The binder covered a surface of FAD synthase from Methanosarcinaceae archaeon Ac7 where loops rich in isoleucine and leucine lay between helices bearing both hydrophobic and polar side chains. It was a minibinder of 79 residues, folded into three helices.

Target sequence: MNKLVRVLATGTFDILHPGHISFLEQAKALGDELYVIIGRDANISNKPKPIIPEDQRLLMIQSLKPVDHAILGSLTDYFEPLQIIQPDIVVLGFNQQIDAVKLKKDLNDHGFFPKIVRLSEADTGSVDDMYSSRKIIAEVLKKRCLKD

Starting binder sequence: MSEKEKKRLAVIEELRRQKAESVEALRKNLPPTEKGKIALAMSQAYWDALIDIVASGSPETFKEALKARREFFKEFFKS

Computed backbone of the complex, before any changes:
């Protein structure tokens, strides 16, 4: 009955922009404590590695006012941090390519029963700002990797 | 002048705009502690690295700029 609501958000959180801040503020507003899991450099397989190394991304995120706790994700066991955090709510950004139905089933199968909340574009600020930053960074890395 | 040069300048101007917005959002959400000041400085430095790489046009300069910034900020976080 008298329980703290723990919210979990995950992400890479490379170079921060207003969309990241809005997302974390909205996530914090869903509960009493916001836990953030930072993606590990070694676990990023579908993109160039982040510009900012994981230890510095962690320090940046843990310094933000809405973030109560930040940790690096596991290299080997995706569910290990969840055993420690025991989240009541897992928050997804509108553009995170995670199937919420599948995620809920996987969590339930491993004994975790959080509510899954996907924030809308309106809740997290401008989509153009967020996508524009990622597009620009990707273009720079792509063009810089091609010798002129 | 050239289309390639025009595109580069346009990217630089957009990055500067996004830097300004991003740094201001961070300032509002970082405490005035030592860690908060370092986090703000890191944000500005990495944004500047992106802008400089677009301006310079060199992949090796990009790697060197990122390496230097990564090493610089390690000095502030050793325990």
């Amino acid at each position: 009955m008298n329980k703290l609501v723990r919210v979990l958000a995950t992400g890479t959180f490379d170079i921060l922009h207003p969309g990241h801040i809005s997302f974390l503020e909205q996530a914090k507003a869903l509960g009493d404590e916001l836990y953030v899991i930072i993606g590990r450099d070694a676990n990023i397989s579908n993109k160039p590695k982040p510009i900012i190394p994981e230890d510095q991304r962690l320090l940046m995120i843990q310094s933000l006012k809405p973030v109560d706790h930040a940790i690096l994700g596991s290299l080997t066991d995706y569910f290990e941090p969840l055993q420690i955090i025991q989240p009541d709510i897992v928050v997804l950004g509108f553009n995170q390519q995670i199937d919420a139905v599948k995620l809920k089933k996987d969590l339930n199968d491993h004994g975790f029963f959080p509510k899954i909340v996907r924030l809308s574009e309106a809740d997290t600020g401008s989509v153009d700002d967020m996508y524009s930053s990622r597009k620009i960074i990707a273009e720079v890395l792509k063009k810089r990797c091609l010798k002129d | 002048m050239s289309e390639k040069e025009k595109k580069r300048l346009a990217v630089i101007e957009e990055l500067r705009r996004q830097k300004a917005e991003s740094v201001e959002a961070l300032r509002k959400n970082l405490p005035p502690t030592e860690k908060g000041k370092i986090a703000l400085a890191m944000s500005q430095a990495y944004w500047d690295a992106l802008i400089d790489i677009v301006a310079s046009g060199s992949p090796e300069t990009f790697k060197e700029a990122l390496k230097a910034r990564r090493e610089f900020f390690k000095e502030f976080f050793k325990s």

Helix 2 of the binder set Y46, W47 and L50 against a hydrophobic patch formed by target I15, I51, I52 and I137. Helix 1 ran from target I136 past H17 and P18 to K65, while helix 3 crossed target I51, P53, Q56 and L59. All structures and effects described here were computed, and none was confirmed by experiment. Each trial was compared with the parent sequence, the best design up to that point.

In trial 1, S22N+S56A sharply decreased predicted affinity. Binder S22, in helix 1, had rested against target H17, whereas binder S56, in helix 2, had no consistent partner. The variant could not be placed reliably on the target. A larger side chain at position 22 may have crowded the target loop, although the two changes were not separated.

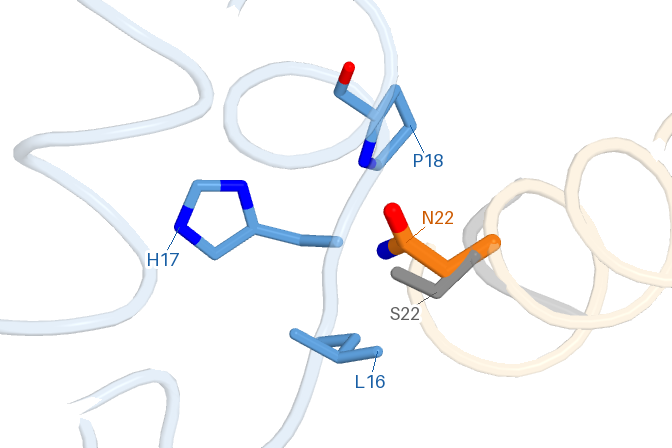
S22N is shown with the old side chain in gray, the new one in orange, and target L16, H17 and P18 in blue. In every panel, a dashed line is a polar contact in that particular model; a bond that most other predictions lack is treated as absent in the text.

Trial 2, P31M+S58D+R70H, gave a much higher predicted affinity. In the loop after helix 1, P31 had only grazed the target, but M31 lay against target K65 and formed a main-chain hydrogen bond with target S63. Proline lacks an amide hydrogen and constrains the backbone, so its removal plausibly allowed this pairing. Binder H70, in helix 3, kept the arginine's contacts, including a hydrogen bond to the backbone of target I51, and loop position 58 still had no lasting contact. No change was isolated, and all three entered the parent sequence.

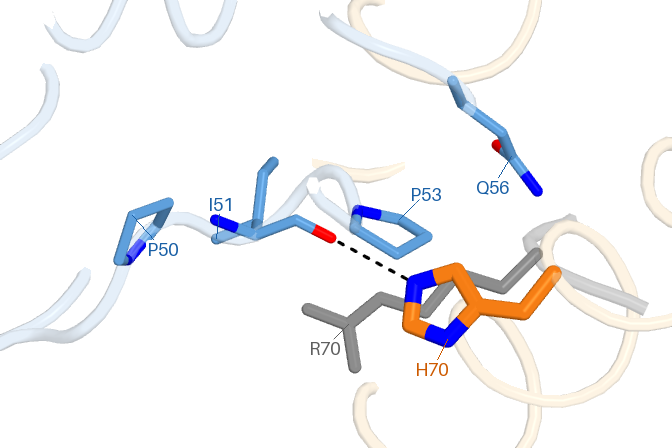
R70H is shown with target I51, P53 and Q56.

In trial 3, Q18R+K35R+S43N left computed binding about level. In helix 1, R18 preserved the glutamine's hydrogen bond to target S133 and added one to the backbone of target D129. In helix 2, R35 settled against target L59 and S63, and N43 against target M60. Binder M42 lost contact with target L59, perhaps offsetting these gains, and the parent sequence was retained.

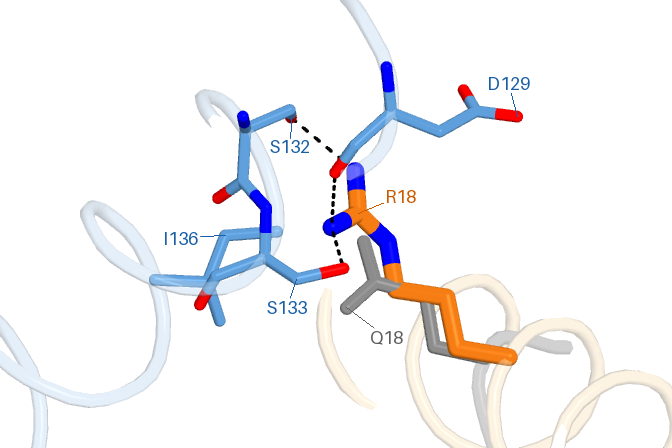
Q18R is shown with target D129, S132, S133 and I136.

The changes of trial 4, E21D+F62I+K74R, were predicted to be tolerated, without benefit. Shortening binder E21 removed a close approach to the similarly charged target D129, but the smaller I62 in helix 3 gave up the phenylalanine's contacts with target L141 and C145. These effects may have cancelled, or both may have been small. Position 74 remained peripheral, and none of the changes was kept.

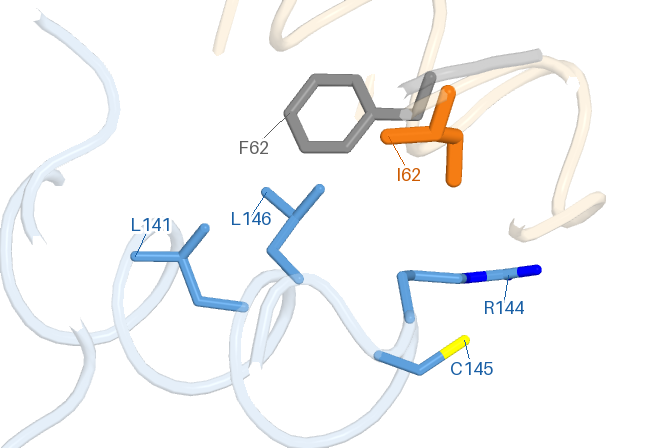
F62I is shown with target L141, R144 and C145.

With K4R+E21Q+W47R in trial 5, predicted affinity was essentially unchanged. Binder R4 touched target D148 without the lysine's salt bridge, and Q21 removed the negative charge near target D129. Binder R47 lay on target I15, as tryptophan had, and hydrogen-bonded to the backbone of target L16, suggesting that arginine's aliphatic stem could partly replace the ring. The parent sequence stood.

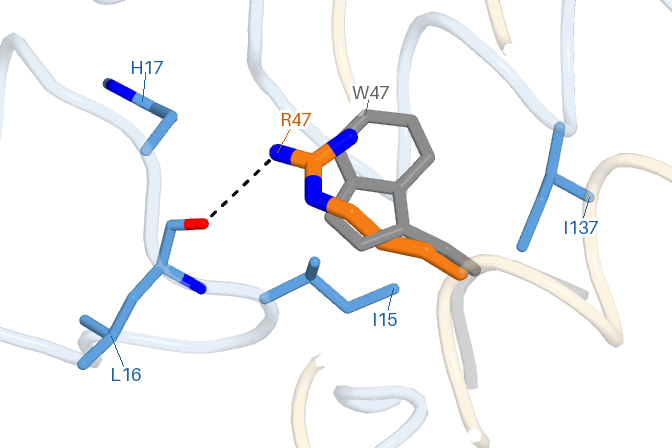
W47R is shown with target I15, L16 and H17.

Trial 6, Q18R+K35R, made little difference to computed binding. Binder R18 exchanged target S133 for a hydrogen bond to the backbone of target M130 and contacts with Y131 and I136. Binder R35 again met target L59 and S63 while binder M42 lost target L59, so the two side chains may have competed for that surface. Neither change was adopted in this trial.

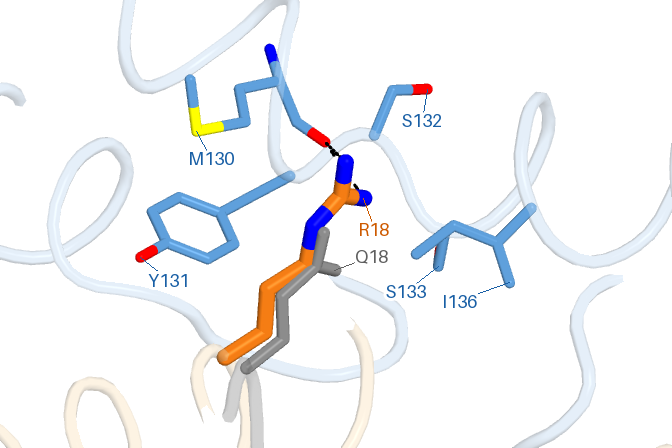
Q18R is shown with target M130, Y131, S133 and I136.

The variant in trial 7, K28E+A39Y, was predicted to bind far more weakly. Binder A39, in helix 2, had sat directly against target M60, where a tyrosine ring probably had no room. Binder K28 had bonded to target K65 through its own backbone, which glutamate could in principle also do. Crowding was therefore the likelier cause, but no dependable model of the complex emerged to confirm it.

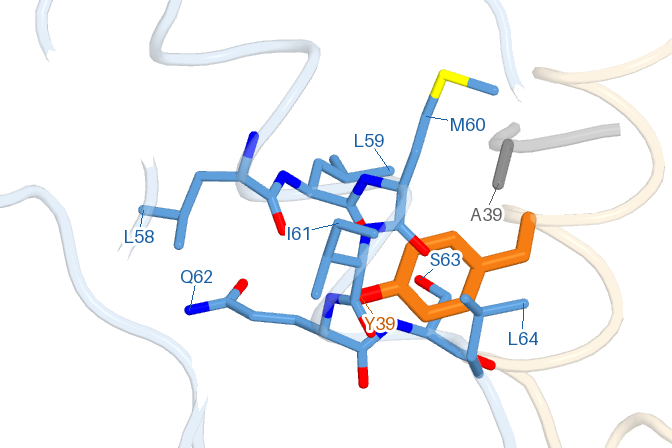
A39Y is shown with target L59, M60 and S63.

In trial 8, L30D+H70L was predicted to be severely damaging, and the binder's position became uncertain. Loop residue L30 had covered target S63 and L64, a setting likely to penalize a short, charged aspartate. Leucine at position 70 could not supply histidine's side-chain hydrogen bond to the backbone of target I51. Either loss could have contributed.

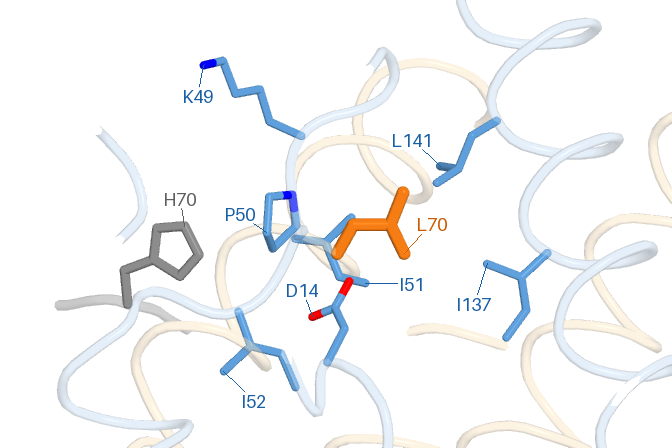
H70L is shown with target P50, I51 and I52.

Trial 9 introduced K28D+N29E+L66K, and computed binding went down steeply. At the end of helix 1, K28 and N29 had held target K65 through their backbones, with N29 also resting on target I21. In helix 3, L66 had covered target I51. No trustworthy arrangement was found for the variant, but placing charges against both isoleucines was a plausible cause.

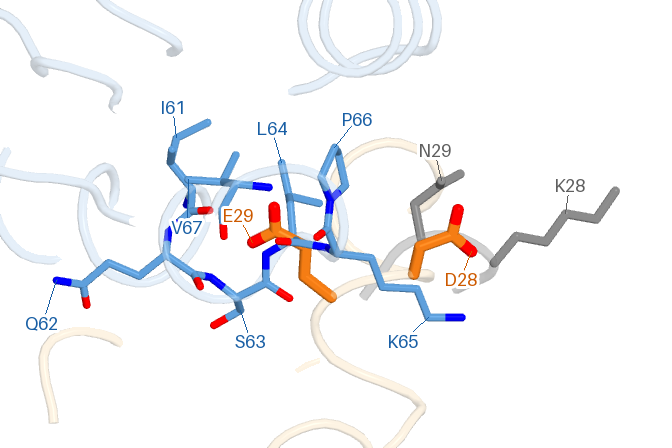
K28D+N29E is shown with target L64, K65 and P66.

For Y46L+P59W, in trial 10, predicted affinity was much lower. Binder Y46 had spanned target I15, I51 and I52 while hydrogen-bonding to Q56, and leucine offered neither its reach nor its hydroxyl. Tryptophan also added considerable bulk where binder P59, at the start of helix 3, had met target C145. The variant had no well-defined placement, and the two effects could not be distinguished.

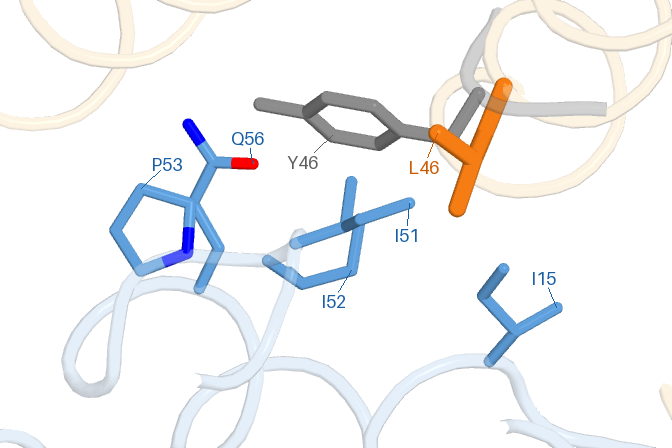
Y46L is shown with target I15, I51, I52 and Q56.

In trial 11, E14L+L30E+I53V greatly decreased predicted affinity. Binder E30 only brushed target S63 and L64, which leucine had covered closely. Position 14 lost a marginal contact, and position 53 shifted from target R144 to C145. Together with trial 8, this suggested that an acidic side chain suited position 30 poorly, although neither trial tested it alone.

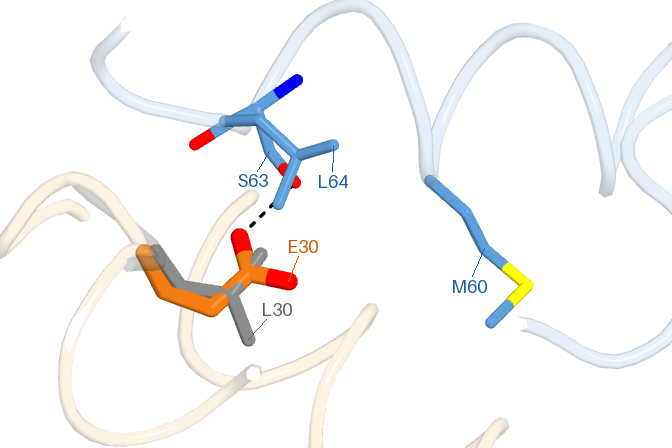
L30E is shown with target M60, S63 and L64.

Trial 12, K4M+E14S, was predicted to be neutral. Neither new side chain engaged the target consistently, and the salt bridge from binder K4 to target D148 disappeared, as did helix 1 contacts with target S133 and I136. This end of the helix apparently contributed little in this background. The changes were not carried forward.

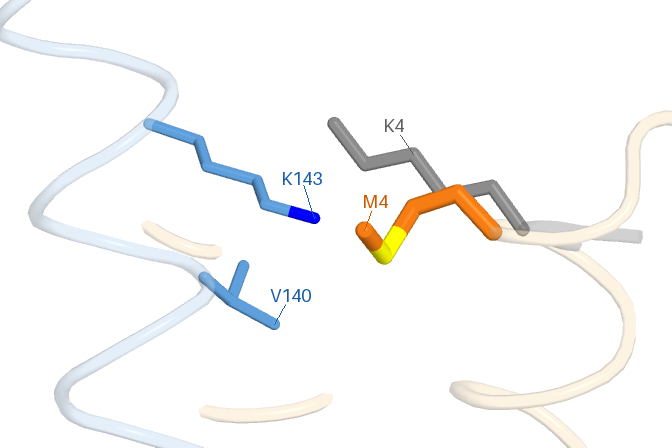
K4M is shown with target V140 and K143.

The variant in trial 13, L15Y+H70Q+F77R, was predicted to bind about as tightly as the parent sequence, which was kept. Binder Y15 stayed on target I136. Binder Q70 reproduced histidine's contacts, including the bond to the backbone of target I51, consistent with one hydrogen-bond donor replacing another. In helix 3, R77 traded the phenylalanine's contacts with target Q56 and L59 for a salt bridge to target D55.

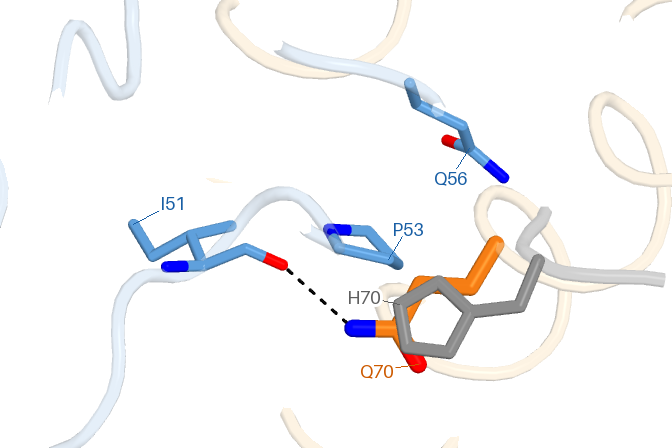
H70Q is shown with target I51, P53 and Q56.

In trial 14, K28Q+V54I+R69K left predicted affinity much as it was. Binder Q28 maintained the bond to target K65, as expected of an interaction made by the binder's main chain. Binder I54 covered target V140 as valine had, and position 69 remained at the fringe of target Q56. These modest substitutions were not retained.

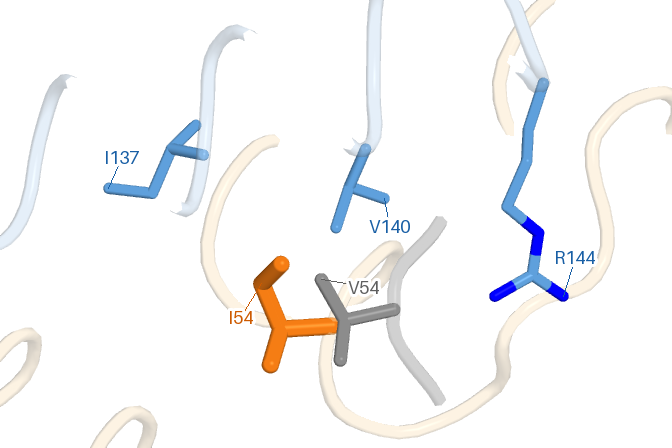
V54I is shown with target I137, V140 and R144.

With Q18R+F77M, in trial 15, predicted affinity increased. Binder R18 left target S133, bonded to the backbone of target M130, and lay along M130 and Y131. Binder M77 kept the phenylalanine's contacts with target D55, Q56 and L59, perhaps fitting them better through its flexibility. Q18R had appeared in two neutral variants, but always with K35R, so the gain could not be assigned to either change. Both joined the parent sequence.

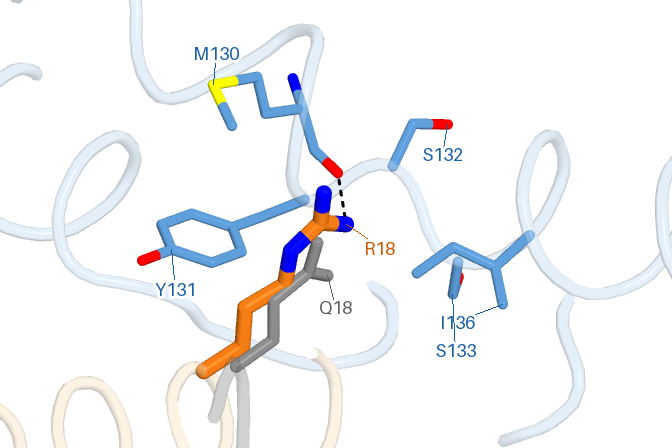
Q18R is shown with target M130, Y131 and S133.

Trial 16, R8E+M31Q+H70L, sent computed binding far down. Binder E8 gained a salt bridge to target R144, and binder Q31 added hydrogen bonds to the backbone of target Q62 and L64. However, binder L70 lost the bond to target I51, and helix 1 lost contacts with target Y131, I136 and D148. Leaving a target backbone group without its partner may have cost more than the new polar contacts returned.

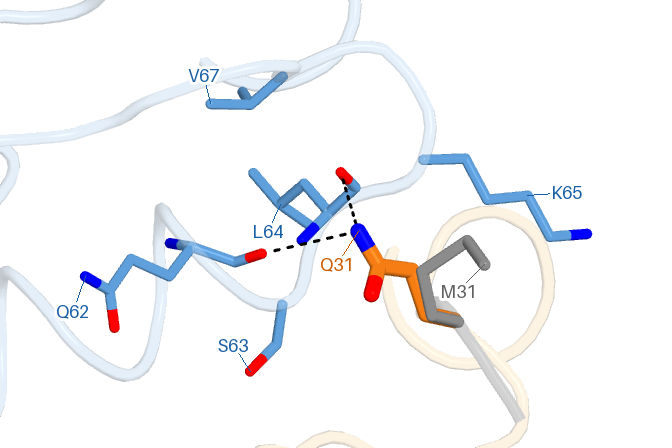
M31Q is shown with target Q62, S63, L64 and K65.

In trial 17, M31E+H70F was predicted to be strongly damaging. Binder E31 kept the main-chain pairing with target S63, though it packed less extensively than methionine. Binder F70 lay against target I51, I52 and P53, but its ring could not donate histidine's hydrogen bond. As in trials 8 and 16, a nonpolar residue at position 70 accompanied a large loss, although a binder loop residue had also changed each time.

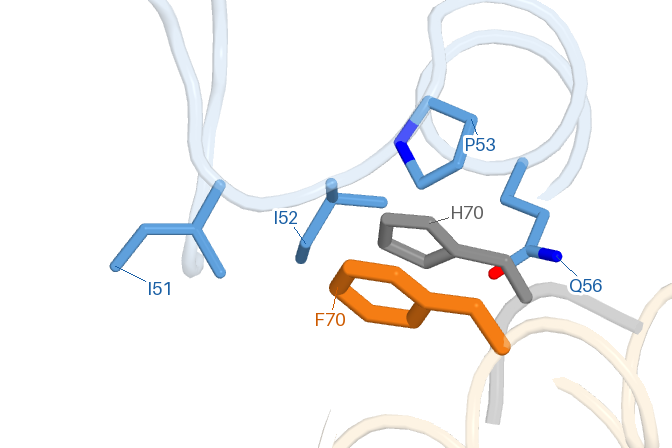
H70F is shown with target I51, I52, P53 and Q56.

The pair in trial 18, K4E+S43N, had no appreciable effect on predicted affinity. Binder E4 forfeited the salt bridge to target D148, which again appeared dispensable. Where binder S43 had only skimmed target M60, asparagine reached the backbone of target L16 with a hydrogen bond, while binder L50 lost contact with target I51. The parent sequence was unchanged.

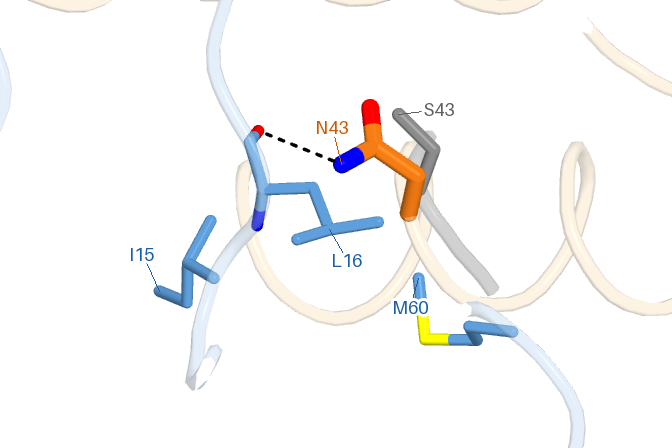
S43N is shown with target I15, L16 and M60.

In trial 19, M42I+S43N was predicted to be tolerated but brought no gain. In helix 2, the shorter, branched I42 retained target Q56 and M60 but no longer reached L59. Binder N43 lay more closely against target M60 than serine had, possibly compensating. Neither change was kept.

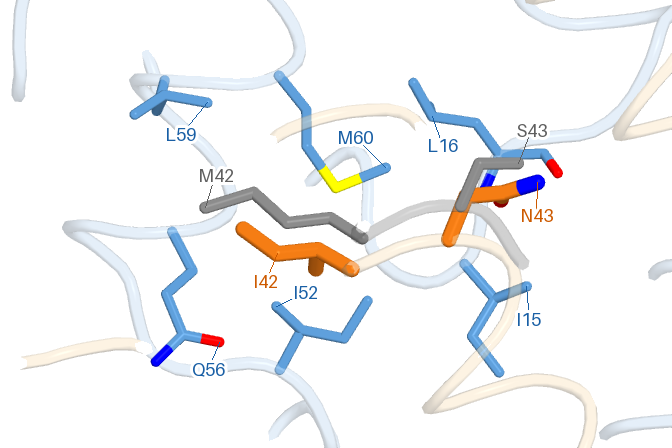
M42I+S43N is shown with target Q56, L59 and M60.

The best design was that of trial 15, which carried Q18R+P31M+S58D+R70H+F77M and was predicted to bind far more tightly than the starting binder, with a confidently modelled interface.

Final binder sequence: MSEKEKKRLAVIEELRRRKAESVEALRKNLMPTEKGKIALAMSQAYWDALIDIVASGDPETFKEALKARHEFFKEFMKS

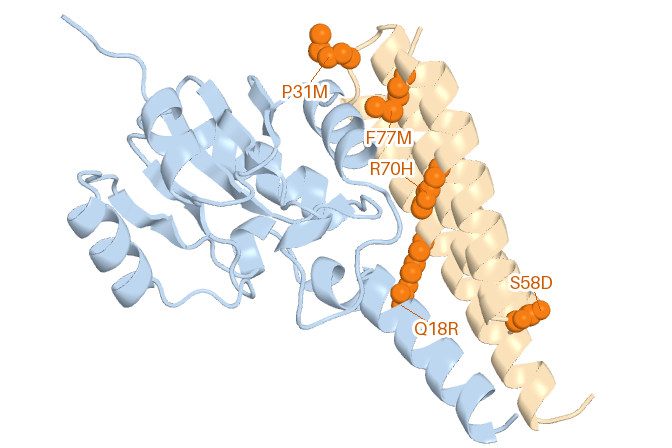
The final complex is shown with the target in pale blue, the binder in pale orange, and the side chains that differ from the start as orange spheres.

Overall, the predictions favored a hydrophobic center bordered by hydrogen bonds to the target backbone. Binder Y46, W47, L50 and L66 covered the patch around target I15 and I51, with the tyrosine also bonding to target Q56. The favored binder loop had leucine at position 30 and methionine at 31, and the main chain at positions 29 and 31 paired with target K65 and S63. Position 70 appeared to need a hydrogen-bond donor for the backbone of target I51, a role filled by histidine, glutamine or arginine. Arginine at 18 and methionine at 77 were favored as a pair, whereas salt bridges from positions 4 and 8 showed no clear benefit.

Because changes came in groups, the features to avoid were inferred from combinations. The predictions disfavored variants with larger side chains at the closely fitted binder positions 22 and 39, acidic residues at 29 or 30, lysine at 66, leucine at 46 together with tryptophan at 59, or a nonpolar side chain at 70.